Client: Which surface of the target does this nanobody cover? The target is the UPF0102 protein HMPREF9625_00433 from Lachnospiraceae.

Target sequence: MQSNKAKNTHLLGEKYENMAVEYLEAMGYSILERNARFHHLETDIIARDGEYLCFIEVKGRKSGSLSSPYEAVSPKKIRFLRTMAEGYLVKQHLSLYDTLCRFDVLCILGEEIELIKNAF

Starting nanobody: QWQLVESGGGLVQAGGSLRLSCTASGFIFEDKTMGWYRQTAGNEREWVAWISVDDYPFYADSVKGRFTISRDNAKNTVYLQMNSLKPEDTAVYYCAAINIFDTSPPREVYWGQGTPVTVSS

Modelled complex:
Amino acid sequence: MQSNKAKNTHLLGEKYENMAVEYLEAMGYSILERNARFHHLETDIIARDGEYLCFIEVKGRKSGSLSSPYEAVSPKKIRFLRTMAEGYLVKQHLSLYDTLCRFDVLCILGEEIELIKNAF
Amino acid sequence: QWQLVESGGGLVQAGGSLRLSCTASGFIFEDKTMGWYRQTAGNEREWVAWISVDDYPFYADSVKGRFTISRDNAKNTVYLQMNSLKPEDTAVYYCAAINIFDTSPPREVYWGQGTPVTVSS
């Protein structure tokens, strides 16, 4: 029986985001922003990994789901995430030329987590 | 070898307009963030505007509402339309290109030679 899909999606998304933050911090990342927005898109997490400013997409599924968290990010979303990175640099007054940016994907399937650095 | 060639600079009276162009060759244009910087003598280059690969523009506060950046991927050209010019806009204007996700050492940053703009009182 389906529960309230919007409510359950919010609760699951918040759970996965919290899991991702904890995992990233354990891996040495410094979290800068959560749920950053640009137009109709969000970047789930912005964080530092050493010298890299990372824009991190969190993809999660319940254990037993038929959906895979490893599906490729669409070319359109990749372009908007690049624009999001540029907007973040403007907001933070960071040099386009001196700031190393990276796109990471953190996949969560149930309790299992895989971090894919430099995903594209 | 790559090139960025700026044009359209010159002398203009305050309140006037200029359109700068920058034509690229020798690298993939459509995967670059294109931008304009400006520099006065004795100072560091100041960011003016960027335009993303997805045609989204960003502007420095000092030029918002007066300058418009655009790009034409078919012509490998980025433009800067400068309206309501002020004497403080006087500078050498430089075109630049970069892929901000390029982690290759050394990171490829492309600069033009500059085009002077003088705005008289």
């Amino acid at each position: 029986m389906q529960s309230n899909k919007a409510k359950n999606t919010h609760l699951l998304g918040e759970k996965y985001e919290n899991m991702a933050v904890e995992y990233l911090e354990a891996m040495g990342y410094s979290i800068l922003e959560r749920n950053a927005r640009f137009h109709h898109l969000e970047t789930d997490i912005i964080a530092r990994d050493g010298e890299y400013l990372c824009f991190i997409e969190v993809k999660g599924r319940k254990s037993g789901s038929l959906s895979s968290p490893y599906e490729a990010v669409s070319p359109k979303k990749i372009r908007f995430l690049r624009t999001m990175a540029e907007g973040y640099l403007v907001k933070q007054h960071l040099s386009l030329y001196d700031t190393l940016c990276r796109f990471d994907v953190l996949c969560i399937l149930g309790e299992e987590i895989e971090l894919i650095k430099n995903a594209f | 070898q790559w090139q960025l060639v700026e044009s359209g600079g010159g002398l203009v009276q305050a309140g006037g307009s200029l359109r700068l162009s920058c034509t690229a060759s020798g690298f993939i244009f459509e995967d670059k963030t294109m931008g304009w910087y400006r520099q006065t003598a004795g100072n560091e280059r100041e960011w003016v505007a960027w335009i993303s690969v997805d045609d989204y523009p960003f502007y420095a506060d000092s030029v918002k509402g007066r300058f418009t950046i655009s790009r034409d991927n078919a012509k490998n050209t980025v433009y800067l339309q400068m309206n309501s010019l002020k004497p403080e806009d006087t500078a050498v204007y430089y075109c630049a290109a970069i892929n901000i996700f390029d982690t290759s050492p050394p990171r490829e940053v492309y600069w033009g030679q500059g085009t002077p703009v003088t705005v008289s009182s």

Consultant: It covers a helix running through target R79, R82, T83, E86 and V90, a loop containing L96 and Y97, and nearby strand residues such as F38 and F103. Numbering is sequential along each chain, not an antibody scheme. All structures and outcomes here are computed, not measured.

Client: How would I98F change the interaction with the target?

Consultant: It is predicted to strengthen it, so the substitution is kept. In the binder's CDR3, both isoleucine and phenylalanine rest against target L96 and Y97. With the partners unchanged, the larger ring may simply fit that hydrophobic patch better.

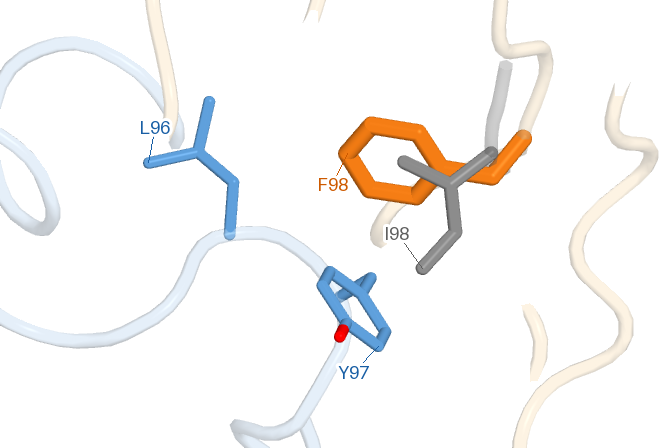
I98F beside target L96 and Y97, with the old side chain gray, the new one orange and target residues blue. In every panel, a dashed line is a polar contact in that particular model; the text goes by what most predictions agree on, which may be fewer bonds.

Client: How does F101Y fare against the best design so far?

Consultant: It fares worse in the prediction. Binder F101, in CDR3, nestles among target F55, L81, R82, A85, C101, R102 and F103. Tyrosine keeps only R82 and F103, adding a hydrogen bond to target E86, while binder D31 and S52 lose theirs. The hydroxyl probably suits this largely nonpolar pocket poorly.

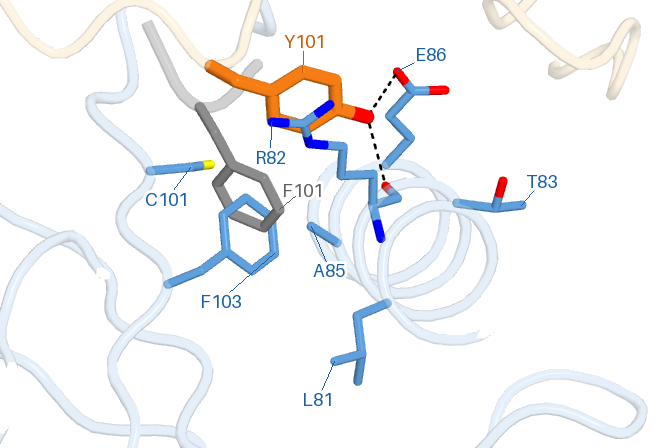
F101Y with target R82, A85, E86 and F103.

Client: Does the W50T variant bind more tightly?

Consultant: Yes, it is predicted to, and W50T joins I98F in the best design so far. Tryptophan and threonine at this CDR2 position both touch target L96. The bulky ring seems dispensable, though the contacts don't explain the gain.

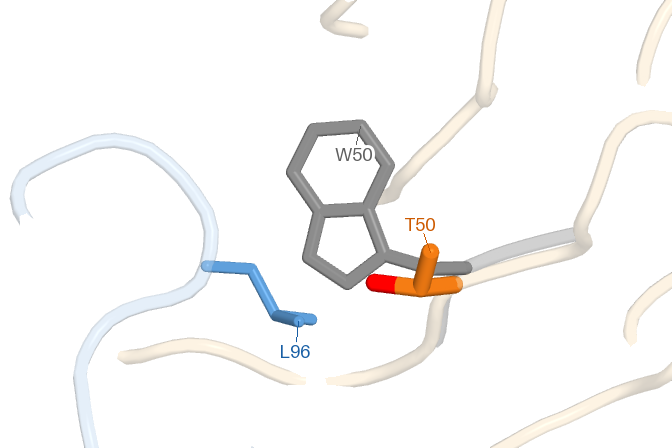
W50T next to target L96.

Client: True or false: with I100H, the nanobody no longer binds as well.

Consultant: True, it is expected to bind less well. Binder I100, in CDR3, lies against target A85, E86 and C101. Histidine leaves these to hydrogen-bond with target R82, and binder D31 and S52 lose their hydrogen bonds. The new polar contact apparently cannot replace the nonpolar fit.

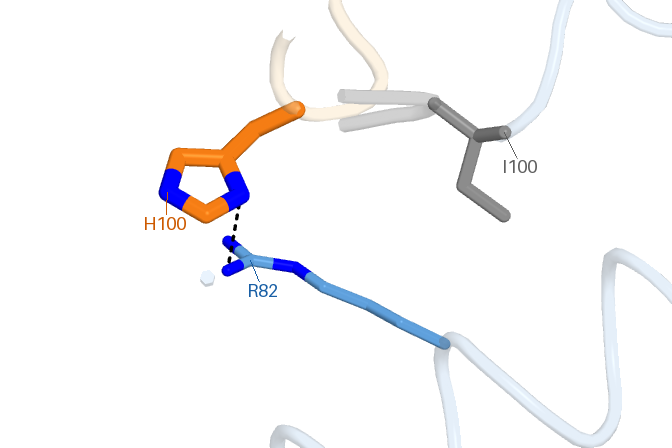
I100H near target R82, with the old binder laid onto the new pose.

Client: What would T50F+F101Y do to the interaction?

Consultant: It would greatly weaken it, by prediction. Binder T50 touches target L96 and binder F101 fills the pocket by target F103, but the variant cannot be placed reliably, so its contacts are unknown. Tyrosine is already unfavorable alone; the share of T50F cannot be separated.

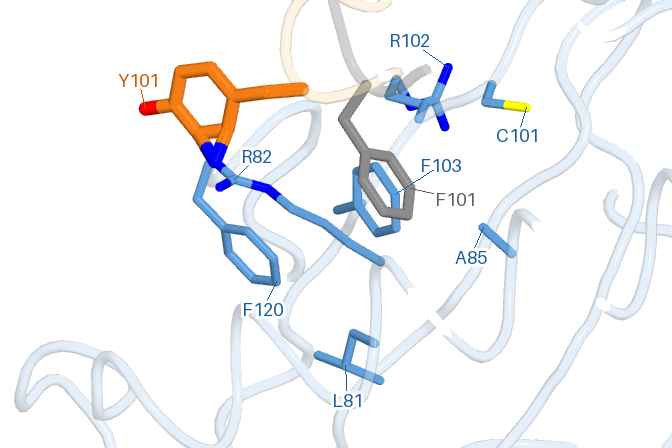
F101Y with target R82, A85, C101 and F103.

Client: How does V53Q compare with the best design so far?

Consultant: Its predicted binding is worse. In CDR2, valine's contact with target R79 gives way to a glutamine hydrogen bond to target R82. Binder N99 and the backbone of binder D31 lose their bonds to that arginine, so glutamine may be displacing useful partners.

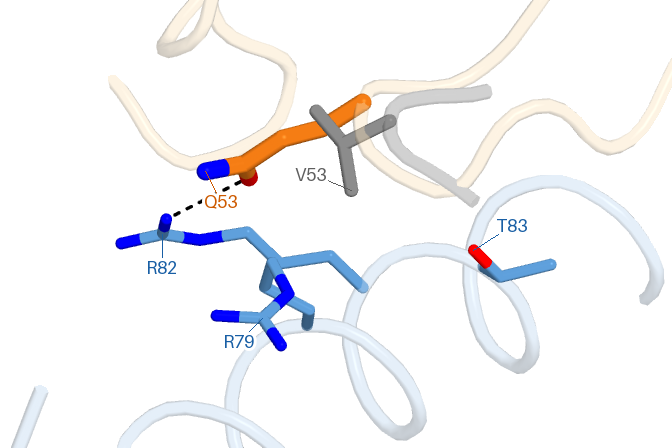
V53Q among target R79, R82 and T83.

Client: Does F101E make binding tighter?

Consultant: No, modelled binding is weaker. Glutamate forms a salt bridge with target R82 and touches F103 and F120, but gives up the ring's contacts with target F55, A85, C101 and R102. Partly burying a charge may cost more than the salt bridge returns.

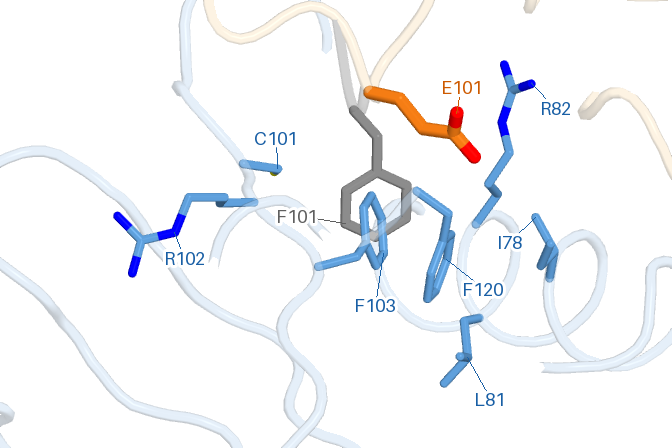
F101E with target R82, F103 and F120.

Client: True or false: S52T leaves the nanobody binding less well.

Consultant: True, according to the prediction. Serine and threonine at this CDR2 position both hydrogen-bond to target T83, and threonine also touches target E86. Its extra methyl might crowd the helix, but no lost contact explains the result.

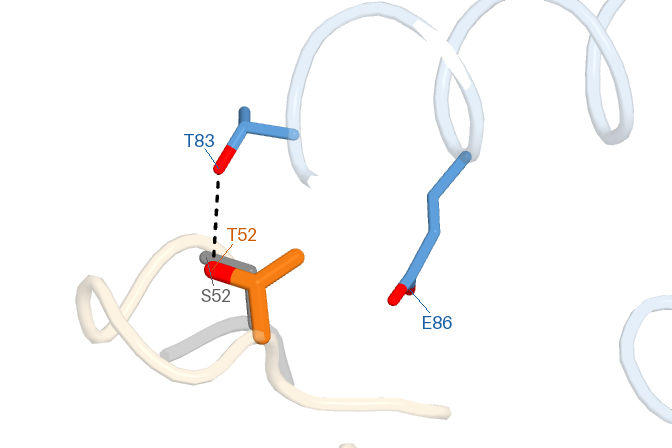
S52T beside target T83 and E86.

Client: How would F101Y alone change things, now that the binder carries T50?

Consultant: It would weaken predicted binding sharply. Tyrosine hydrogen-bonds to target E86 and the R82 backbone, yet loses phenylalanine's contacts with target F55, A85, C101 and R102. Binder D31 and S52 again lose their hydrogen bonds, suggesting that accommodating the hydroxyl disturbs the wider interface.

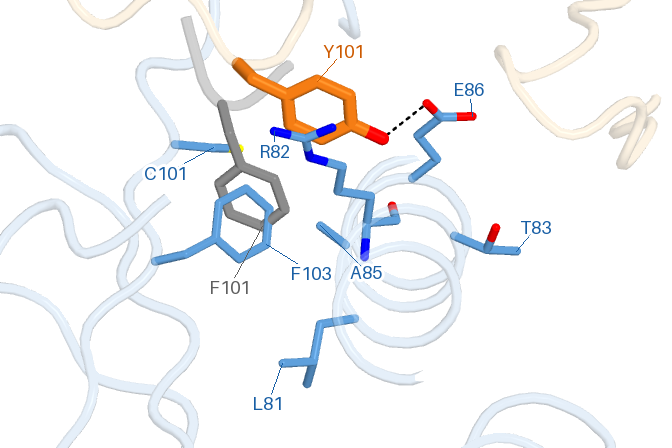
F101Y among target R82, T83, E86 and F103.

Client: How does the I100P variant fare?

Consultant: It is computed to fare worse. Proline keeps isoleucine's contact with target E86 but not those with A85 and C101, and the hydrogen bonds from binder D31 and S52 disappear. Its shorter reach and constrained backbone may both matter.

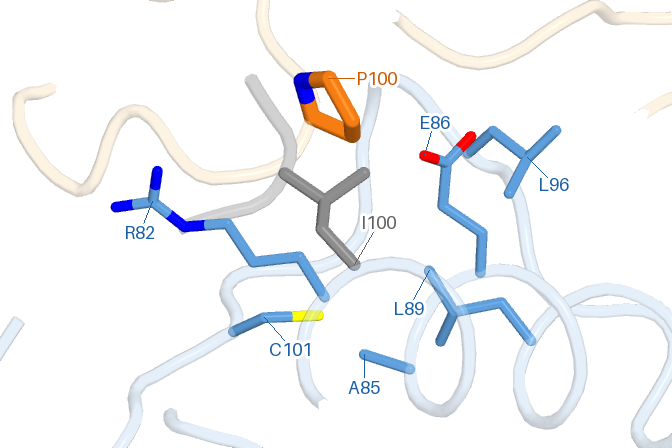
I100P with target A85, E86 and C101.

Client: Does S52D+T103Q bind more tightly than the best design so far?

Consultant: No, predicted binding is far weaker. Binder D52 retains the hydrogen bond to target T83 but puts a negative charge near target E86. In CDR3, Q103 trades threonine's contacts with target Y52 and R102 for a hydrogen bond to the target C101 backbone. Repulsion is a plausible cause, though this step isolates neither substitution.

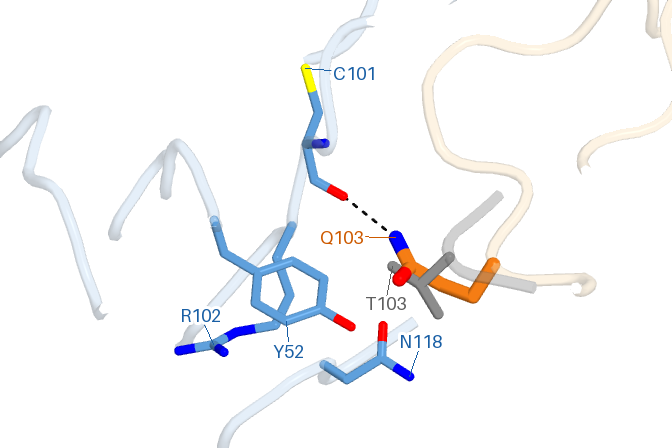
T103Q near target Y52, C101 and R102.

Client: True or false: F101H reduces binding.

Consultant: True, and the predicted loss is large. Of phenylalanine's partners, histidine retains only target R82 and F103, while binder D31, Y56 and N99 lose hydrogen bonds. A polar ring seems a poor replacement in this pocket.

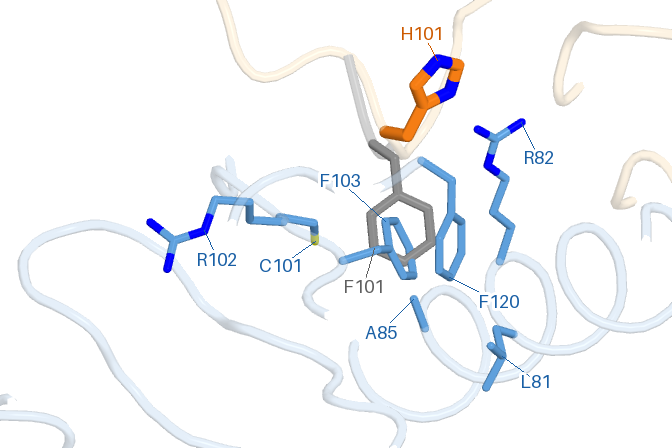
F101H with target R82, A85, C101 and F103.

Client: How would T33R affect the interaction?

Consultant: It is expected to weaken it greatly. Binder T33, in CDR1, hydrogen-bonds to target R82 and E86, whereas the variant has no dependable docked arrangement. Arginine could in principle pair with the glutamate, but it is probably too long here and may repel target R82.

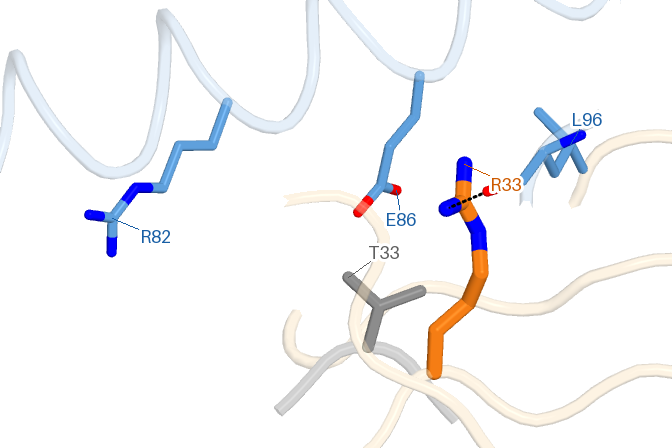
T33R near target R82, E86 and L96.

Client: How does Y56H+I100Y fare?

Consultant: Far worse, in the prediction. Binder Y56, in CDR2, touches target F38 and T83 and hydrogen-bonds to H39, while binder I100 sits against the helix. The variant's placement is too uncertain to show new contacts, and either substitution or both could be responsible.

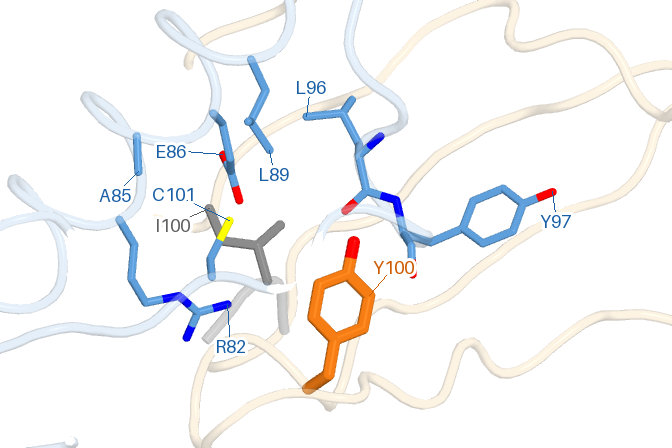
I100Y near target A85, E86 and C101, with the variant laid onto the earlier design's pose.

Client: Does N99W give tighter binding?

Consultant: No, computed binding is much weaker. Binder N99, in CDR3, hydrogen-bonds to target R82. Tryptophan still touches the arginine but has no side-chain oxygen to accept that bond, which, along with its bulk, probably explains the drop.

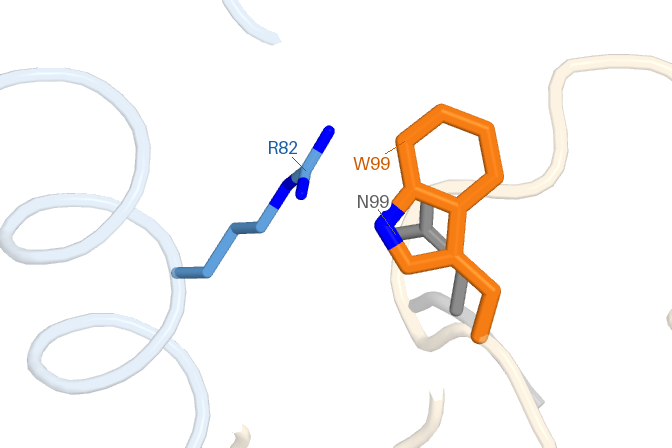
N99W beside target R82.

Client: True or false: with F98M+N99D, the nanobody no longer binds as well.

Consultant: True, it is predicted to bind far less well. Binder F98 lies against target L96 and Y97, and binder N99 bonds to target R82. Aspartate might seem a natural partner for arginine, but no trustworthy complex emerges for the pair, leaving the cause unresolved.

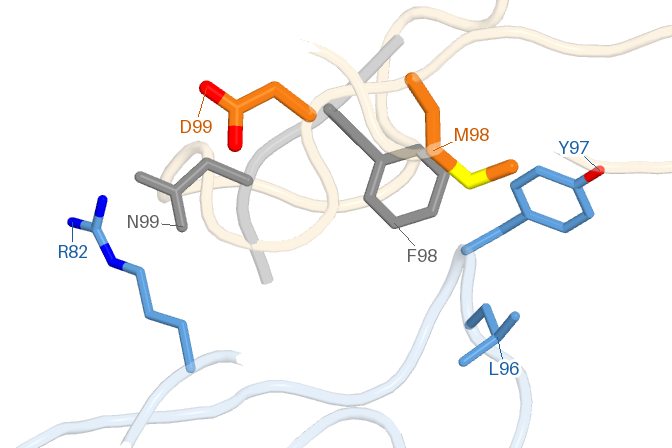
F98M+N99D with target R82, L96 and Y97.

Client: How would D54I+F101T change the interaction?

Consultant: It is predicted to strengthen it, and both are kept. In CDR2, I54 gives up aspartate's salt bridge to target R79 and contact with F80, resting instead against R79 and T83. Binder T101 retains only target R82 and F103, but neighboring binder I100 now reaches both, and binder F58 gains contact with target T83. A small threonine may let its neighbor share the pocket, though neither substitution can be credited alone.

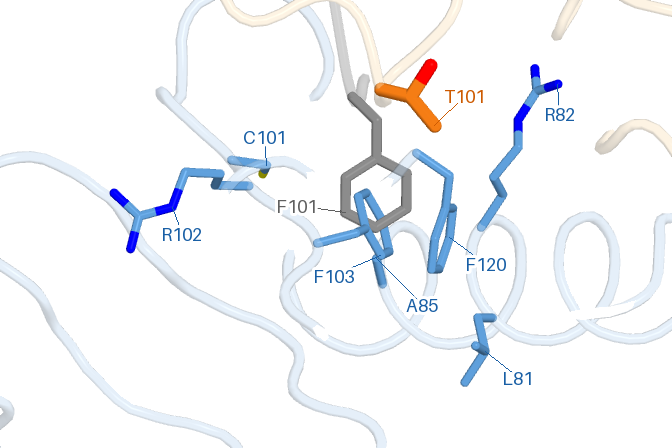
F101T with target R82, A85, C101 and F103.

Client: Which design comes out best overall?

Consultant: The one carrying W50T+D54I+I98F+F101T, which has a confidently modelled interface and is predicted to bind far better than the start.

Its sequence: QWQLVESGGGLVQAGGSLRLSCTASGFIFEDKTMGWYRQTAGNEREWVATISVIDYPFYADSVKGRFTISRDNAKNTVYLQMNSLKPEDTAVYYCAAFNITDTSPPREVYWGQGTPVTVSS

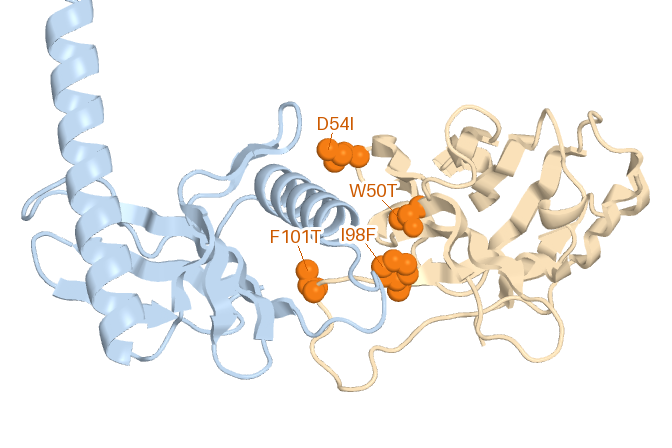
The whole final complex, with the target pale blue, the binder pale orange and the side chains changed by W50T+D54I+I98F+F101T as orange spheres.

Client: What does this target want from a binder?

Consultant: The predictions favor hydrophobic contact around compact hydrogen-bonding groups. On the binder, that means phenylalanine at 98 against target L96, isoleucine at 100 between the helix and target F103, and small polar T33, S52 and N99 meeting target E86, T83 and R82, respectively. Threonine is preferred to tryptophan at binder position 50. Binder Y56 and F58 cover target F38 and the helix, while framework Y37, W47 and W111 meet the patch formed by target V90, L96 and Y97, though none of these aromatics is varied alone.

At binder position 101, the predictions favor phenylalanine over tyrosine, histidine or glutamate, and threonine paired with I54 does better still. They argue against bulk at binder positions 33 and 99, histidine or proline at 100, glutamine at 53, and branching or possibly negative charge at 52. A new hydrogen bond or salt bridge tends to be a poor trade here when it costs nonpolar contact or existing bonds to target R82.